Side-chain replacements in a nanobody directed at D,D-heptose 1,7-bisphosphate phosphatase

The binder, a nanobody, covers a surface formed by a short strand, neighboring loops and flanking helices, where aromatic and aliphatic side chains lie among arginines and a lysine. This surface belongs to the target, D,D-heptose 1,7-bisphosphate phosphatase from unclassified Elusimicrobiota. No measurements are used here; every structure and outcome is a prediction.

Target sequence: MTRLQARRRAVFLDRDGVLVREVDYLGHVDRLAVMPGAAAAMKALRAAGFKVVVATNQSGVARGYFSLNRLREIHRELKRRLARSGAKWDALYFSPHGPDSGHSWRKPGIGMLQAACRRFRLDLRACYFIGDSTADVLCARRAGCVPVLVRTGKGGRDGKYRARPEKTCRDLAAAARWILAREKTRHKWV

Starting binder sequence: EVQLLESGGGEVQPGGSLRLSCAASGFTLSDSAMSWYRQAPGKQREWVSVIFYGGLIFYAESVKGRFTISRDNAKNTLYLQMSSLRAEDTAVYYCAKADGGDALEADYWGQGTLVTVKP

Backbone model:
Amino acid sequence: MTRLQARRRAVFLDRDGVLVREVDYLGHVDRLAVMPGAAAAMKALRAAGFKVVVATNQSGVARGYFSLNRLREIHRELKRRLARSGAKWDALYFSPHGPDSGHSWRKPGIGMLQAACRRFRLDLRACYFIGDSTADVLCARRAGCVPVLVRTGKGGRDGKYRARPEKTCRDLAAAARWILAREKTRHKWV
Amino acid sequence: EVQLLESGGGEVQPGGSLRLSCAASGFTLSDSAMSWYRQAPGKQREWVSVIFYGGLIFYAESVKGRFTISRDNAKNTLYLQMSSLRAEDTAVYYCAKADGGDALEADYWGQGTLVTVKP
Repeated sequence: MTRLQARRRAVFLDRDGVLVREVDYLGHVDRLAVMPGAAAAMKALRAAGFKVVVATNQSGVARGYFSLNRLREIHRELKRRLARSGAKWDALYFSPHGPDSGHSWRKPGIGMLQAACRRFRLDLRACYFIGDSTADVLCARRAGCVPVLVRTGKGGRDGKYRARPEKTCRDLAAAARWILAREKTRHKWV
Repeated sequence: EVQLLESGGGEVQPGGSLRLSCAASGFTLSDSAMSWYRQAPGKQREWVSVIFYGGLIFYAESVKGRFTISRDNAKNTLYLQMSSLRAEDTAVYYCAKADGGDALEADYWGQGTLVTVKP
């Protein structure tokens, strides 16, 4: 009887300001722009054995700024553009809830991370969260993930929460490199 | 493996009610965005309703106020309570699961259950 044979690991990514260029309430595919180096970073993380999971707050749906169908179009197009470069996510979760909803799925609530944890049988303590906001950092801390802040997008300057990242990186590509280097140091002999 | 099995379809008079069920296996239903779709004879399949992780619900405008999506996590079953049924609601109804939160790309489908609203 095995107790714990292997850890399953994920890297959680915010969408806006991390995977795609930050535009307030991205509501049309014409504004969709994949960040430089994002596809290569996703590929490198997946090649290293990580599940790559997008976790994004999309209150524009609850606010009526864009329809659920429009958000679906944006995510379909994003998936297609990443696929042109051989990149993909293992899952995408979004919270359509309003900013004052208090719903556990809206970051810094951890509902999306918990769902991914159950689906992929993750050890959240072995997971990372790459985000651009203090909500992302606090979400990671609450879930027991390693918070990695990027300077793209909001750059941690949203001012909403007090939470310290484990590492701050220039962008998603740099964060992926740091994660991969850290994992090699931790697993020299096994 | 993921399996979805719809039931509860049948014939009903205009203004009547039916409750559709979708028994899910191979995954935890509350961890997925779950949807109902329908396909009327000669028409394209159309989205009807979705329930997201954590219970947030949306409806197509044509069914809003008449249909209620719900789930029973203990039974791992999705429901669609339909009331005030009209002839234009006649269709094969499908239960669908999306991996992740993208309710537009159903990755798994049931075989469907026929609902007929008599003229």

Numbering runs sequentially along each chain and follows no antibody scheme. Each trial modifies the best design so far, called the baseline, and is compared with it.

Trial 1 makes L56->N in CDR2, where the leucine rests against target P96 and H97. With this replacement, the target is predicted to find the binder a looser partner. No reliable bound arrangement emerges, but a polar amide is probably a poor substitute for hydrocarbon against these rings.

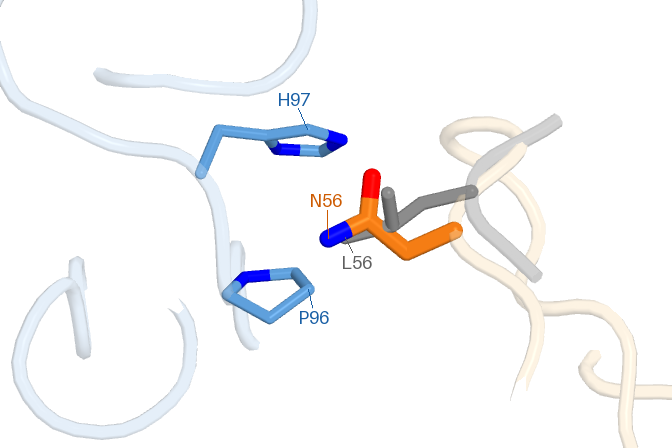
L56->N is shown beside target P96 and H97, with the old side chain gray, the new one orange and target residues blue. Here and below, any dashes link polar atoms that lie close in one sampled model; only those that persist from model to model count as bonds in the text.

Trial 2 combines D99->Q and G101->K in CDR3. Binder D99 forms a salt bridge with target R119, and G101 makes a backbone-to-backbone hydrogen bond with target L92. The variant's modelled grip loosens, and its placement is uncertain. Removing an acid and adding a base plausibly suits this positively charged surface badly, although neither change is tested alone.

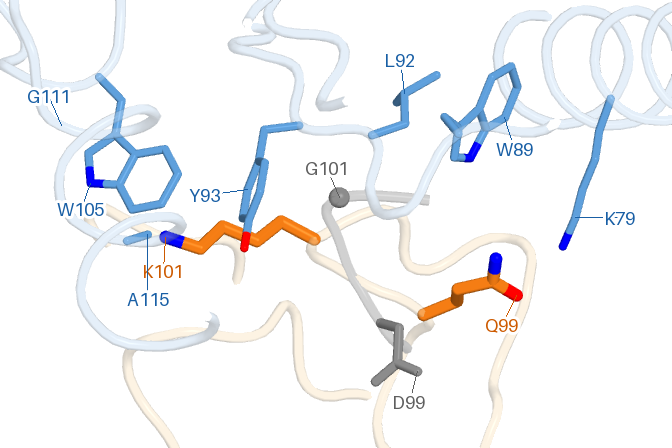
G101->K and D99->Q are overlaid on the earlier pose, near target K79, L92 and Y93.

Trial 3 examines D31->S, F58->Y, A98->L and A103->V. Binder D31 pairs with target R118, F58 lies against target V61, L68 and P96, and the A103 backbone bonds to target R72; A98 has no consistent contact. Predicted binding is diminished. The new contacts cannot be assigned, so the cause remains open.

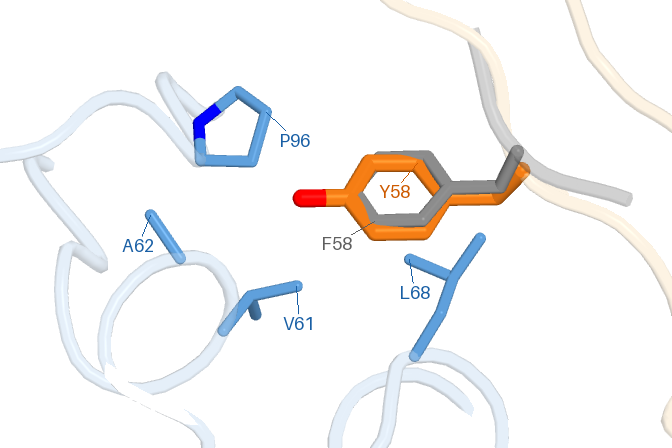
F58->Y is shown with target V61, A62, L68 and P96.

Trial 4, still on the starting design, makes D99->E and A103->P, at the salt bridge to target R119 and the backbone bond to target R72. The target is expected to find this variant a tighter partner, and it becomes the baseline. E99 only grazes target Y93 and R119, as P103 does target F94. Elsewhere, binder W47 gains a hydrogen bond to target N69, D102 meets target F94, and the L104 backbone bonds to target R72. Binder D31 loses target R118, and G101 its bond to target L92. The benefit may come from a repositioned CDR3, since proline restricts backbone shape, but the replacements are not separated.

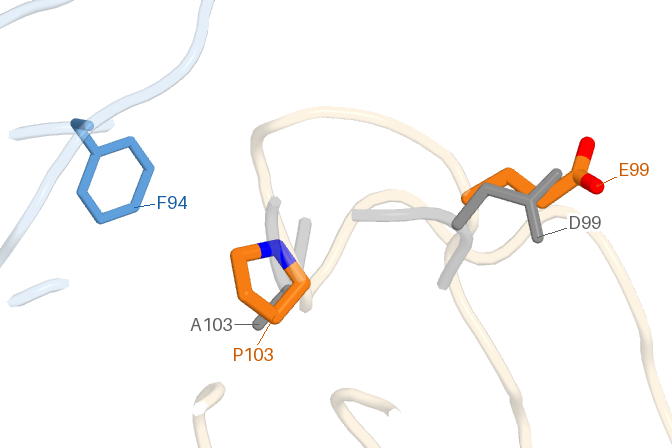
D99->E and A103->P are shown with target F94, the old binder overlaid on the new pose.

Trial 5 introduces L56->V, G101->Y, D102->Y and L104->E. Binder L56 covers target P96 and H97, and G101 skims the target strand. Binder D102 touches target F94 and forms a salt bridge with target R72, which binder L104 also contacts. The predicted grip loosens sharply, and no dependable complex results. Crowding by the tyrosines and loss of the salt bridge are possible causes.

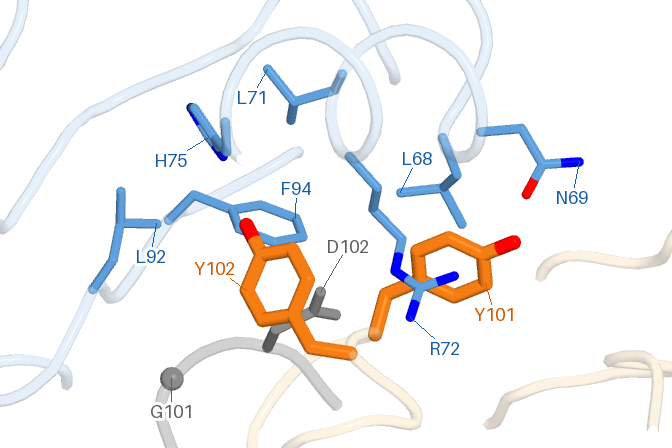
D102->Y and G101->Y are overlaid on the earlier pose, near target R72, L92 and F94.

Trial 6 examines A33->I, F52->W, Y53->P and L104->F. Binder A33 has no stable contact, F52 touches target L68, F94 and P96, Y53 touches target W105, and L104 meets target R72. Computed binding is enhanced, and all four replacements enter the baseline. W52 keeps the old contacts, reaches target H97 and W105, and hydrogen-bonds to the target F94 backbone. I33 and P53 lie against target W105, the P53 backbone bonds to target H97, and F104 spans target L68 and R72. Broader nonpolar coverage and the indole's hydrogen bond probably outweigh the lost links from binder W47 and D102 to target N69 and R72, respectively.

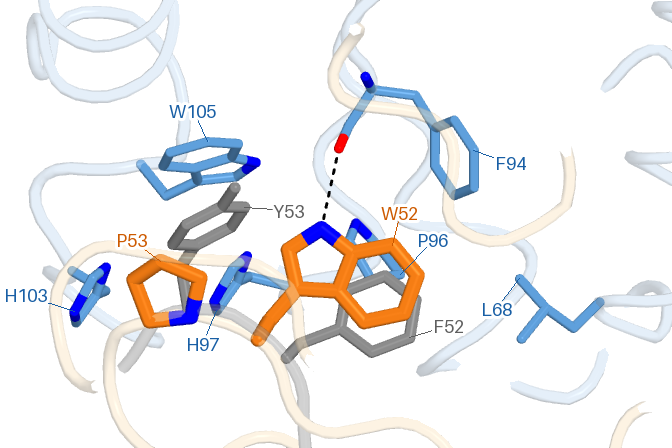
F52->W and Y53->P are shown with target L68, F94, P96, H97 and W105.

Trial 7 makes I33->W, G54->E, G101->F and F104->W. Binder I33 touches target W105, the G54 backbone bonds to target H103, G101 brushes the target strand, and F104 covers target L68 and R72. The target is predicted to find this a far looser partner. The variant cannot be placed reliably; three larger aromatic side chains may exceed the available room.

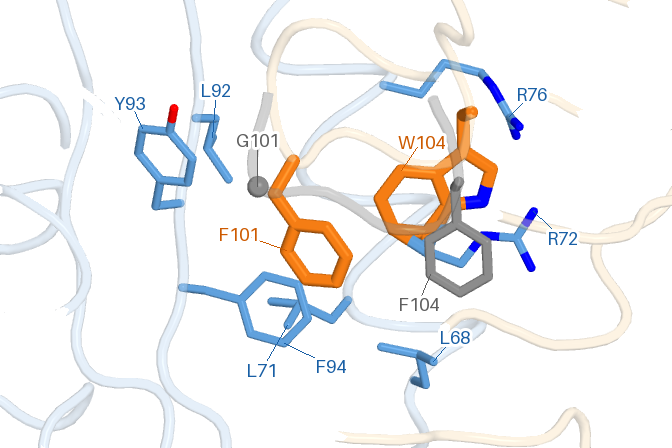
F104->W and G101->F are shown with target L68, R72, L92 and F94.

Trial 8 makes F104->Y alone, adding a hydroxyl to the ring that lies against target L68 and R72. The modelled grip loosens. Y104 stays against target R72 and bonds to its backbone but leaves L68. Binder W52 loses its hydrogen bond to target F94, and D102 its contact there. Satisfying the hydroxyl apparently draws the ring away from a better nonpolar fit.

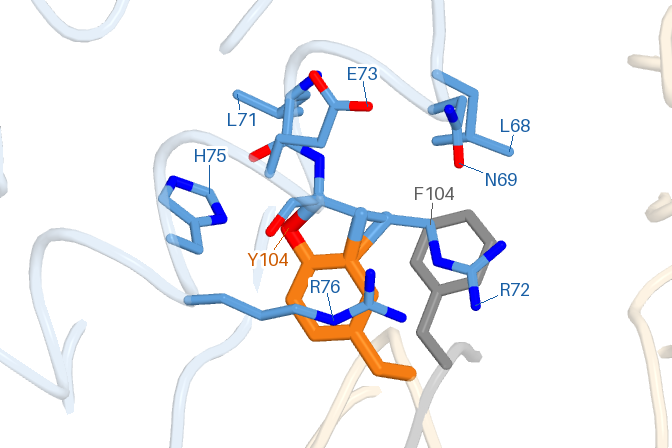
F104->Y is shown with target L68, N69, R72 and their neighbors.

Trial 9 examines G54->S and G100->F. The binder's G54 backbone bonds to target H103, while G100 lightly touches target Y93 and R119. Predicted binding is diminished. S54 bonds to target H97 and touches H103, and F100 settles against target Y93 and R119. However, binder I33 and W52 both leave target W105, and W52 loses its bond to target F94. The added contacts seem to cost more valuable ones.

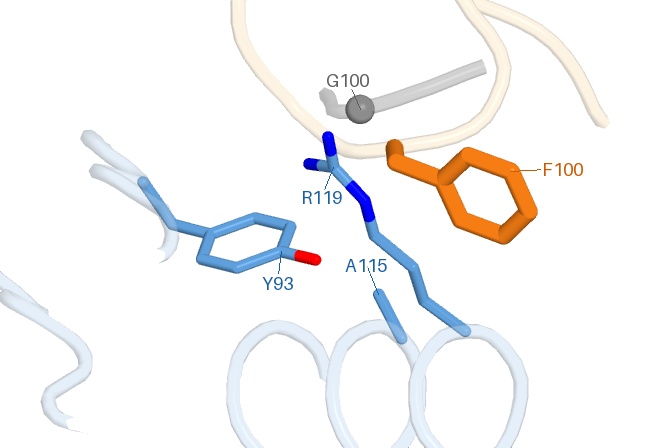
G100->F is shown with target Y93, A115 and R119, the old binder overlaid on the new pose.

Trial 10 restores starting residues through W52->F, P53->Y, E99->D and F104->L. Binder W52 and P53 cover the patch around target F94 and W105, E99 touches target R119, and F104 touches target L68 and R72. The target is expected to find the result a much looser partner. F52 retains only target F94 and P96, L104 retains only target R72, and D99 grazes target Y93 and A115. Y53 meets target H103 and W105, but binder I33 leaves W105. Reduced nonpolar coverage is the likely cause.

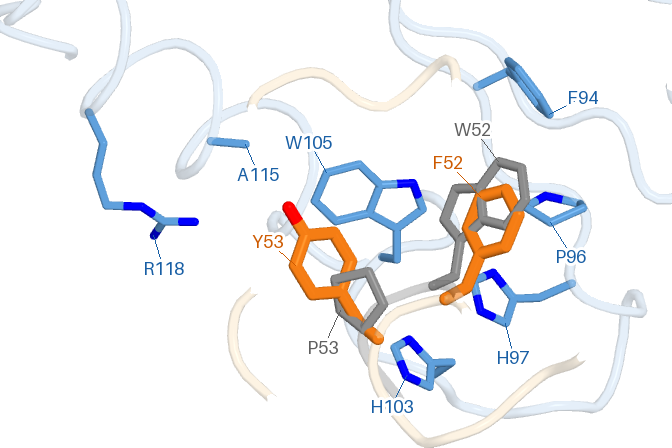
W52->F and P53->Y are shown with target F94, P96, H103 and W105.

Trial 11 makes S32->Y in CDR1, where the serine has no lasting target contact. The computed grip tightens, and Y32 joins the baseline. The tyrosine only brushes target R118, but the binder's D31 backbone now bonds to that arginine, and framework W47 regains target N69. Binder P53 loses its bond to target H97. The tyrosine's own contact explains little, so its effect is probably indirect.

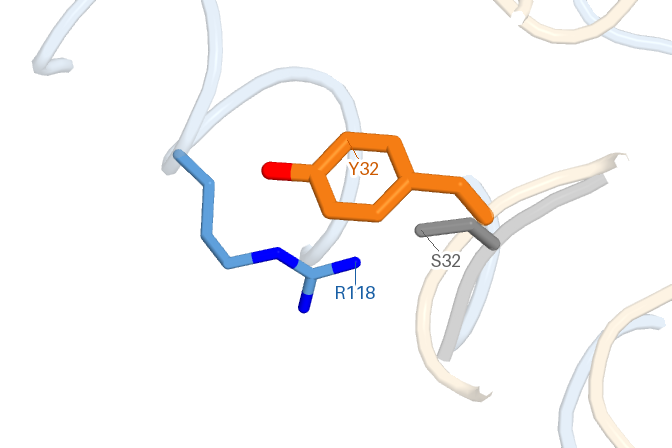
S32->Y is shown beside target R118.

Trial 12 examines W52->V, P53->Y, G54->H and F104->Y. Binder W52 covers the patch around target F94, P53 touches target W105, the P53 and G54 backbones bond to target H103, and F104 meets target L68 and R72. Predicted binding is greatly diminished, with no trustworthy bound geometry. Valine lacks the reach of an indole, and Y104 is already unfavorable alone, so both may contribute.

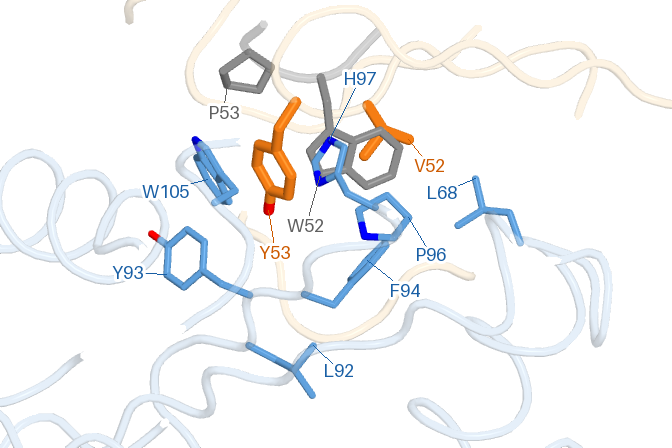
W52->V and P53->Y are shown with target L68, F94, P96, H97 and W105.

Trial 13 combines G54->Y, F58->H, P103->F and F104->L. Binder G54 bonds to target H103, F58 covers target V61, L68 and P96, P103 touches target F94, and F104 meets target L68 and R72. The target is predicted to find this binder a far looser partner. Y54 adds target S104 and W105, and F103 moves onto target L68 and R72. H58 keeps only target L68, L104 keeps only target R72, and backbone bonds from binder P53 and G101 to target H103 and F94 disappear. These losses probably outweigh the gains.

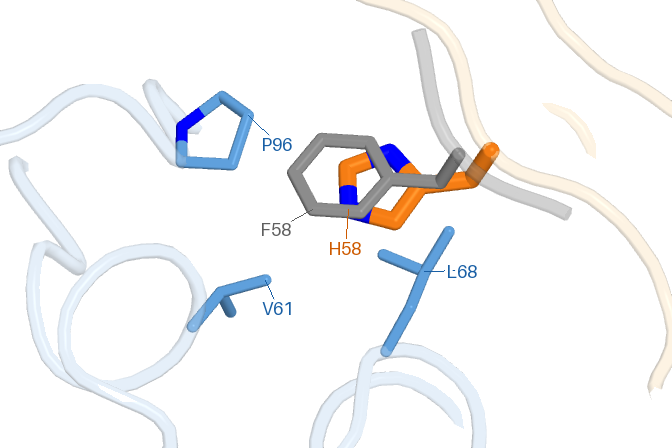
F58->H is shown with target V61, L68 and P96.

Trial 14 pairs W52->F with F58->Y. Both old residues touch target L68 and P96; W52 also reaches target F94, H97 and W105, and F58 reaches target V61. The modelled grip loosens. Y58 keeps its contacts and adds a bond to the target P96 backbone, whereas F52 touches only target F94 and P96, and binder W47 leaves target N69. Loss of the indole is the likelier cause, though it is not isolated.

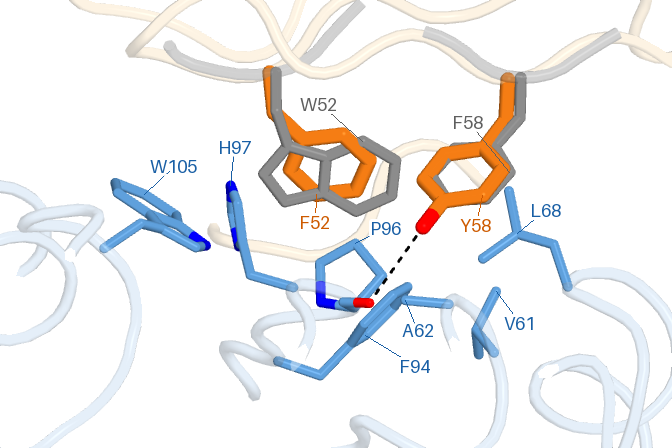
W52->F and F58->Y are shown with target V61, L68, F94, P96 and W105.

Trial 15 examines F104->L alone, at the contact with target L68 and R72. Computed binding is diminished. L104 touches target R72 and makes a backbone bond to it but misses L68. Binder G101 loses its bond to target F94, and E105 its salt bridge with target K79. The phenyl ring may both cover target L68 and hold CDR3 in position.

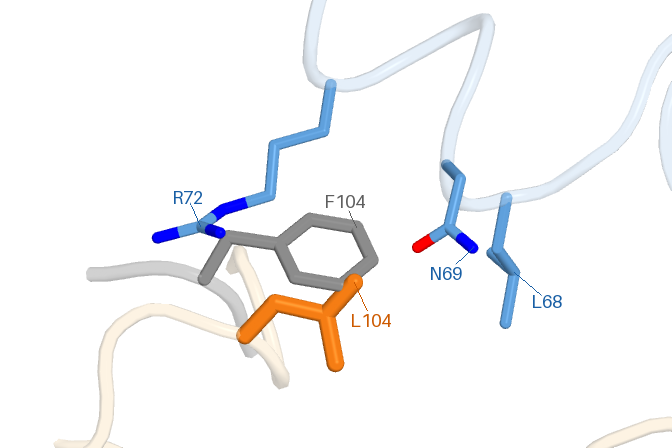
F104->L is shown with target L68, N69 and R72.

The best design is that of trial 11, carrying S32->Y, A33->I, F52->W, Y53->P, D99->E, A103->P and L104->F. It is predicted to bind far better than the starting design, and its interface is modelled with confidence.

Final binder sequence: EVQLLESGGGEVQPGGSLRLSCAASGFTLSDYIMSWYRQAPGKQREWVSVIWPGGLIFYAESVKGRFTISRDNAKNTLYLQMSSLRAEDTAVYYCAKAEGGDPFEADYWGQGTLVTVKP

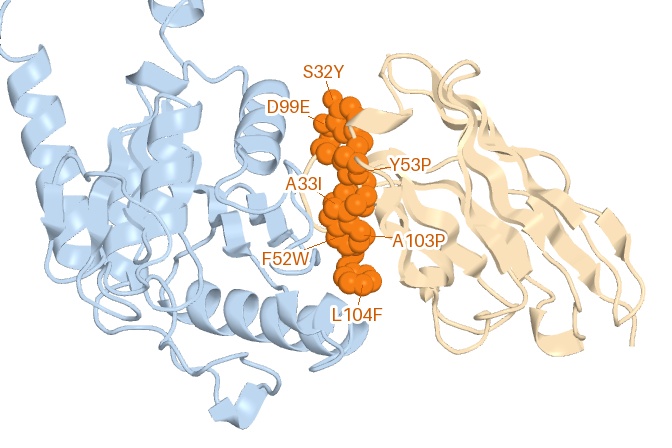
The whole final complex is shown with the target pale blue, the binder pale orange and side chains that differ from the start as orange spheres.

The predictions favor broad nonpolar coverage of target L68, F94, P96 and W105. In the binder this comes from tryptophan at 52, which also bonds to the target backbone, supported by I33, P53, L56, F58 and P103. Phenylalanine at 104 is preferred to both tyrosine and leucine, and tyrosine at 32 seems to help indirectly. Around this core, binder G54 and G101 provide backbone hydrogen bonds, W47 meets target N69, and acidic D31, E99 and E105 face target R118, R119 and K79, respectively. The predictions disfavor asparagine at binder position 56 and, on the evidence of combined replacements only, smaller residues at 52 or added side chains at glycines 54, 100 and 101.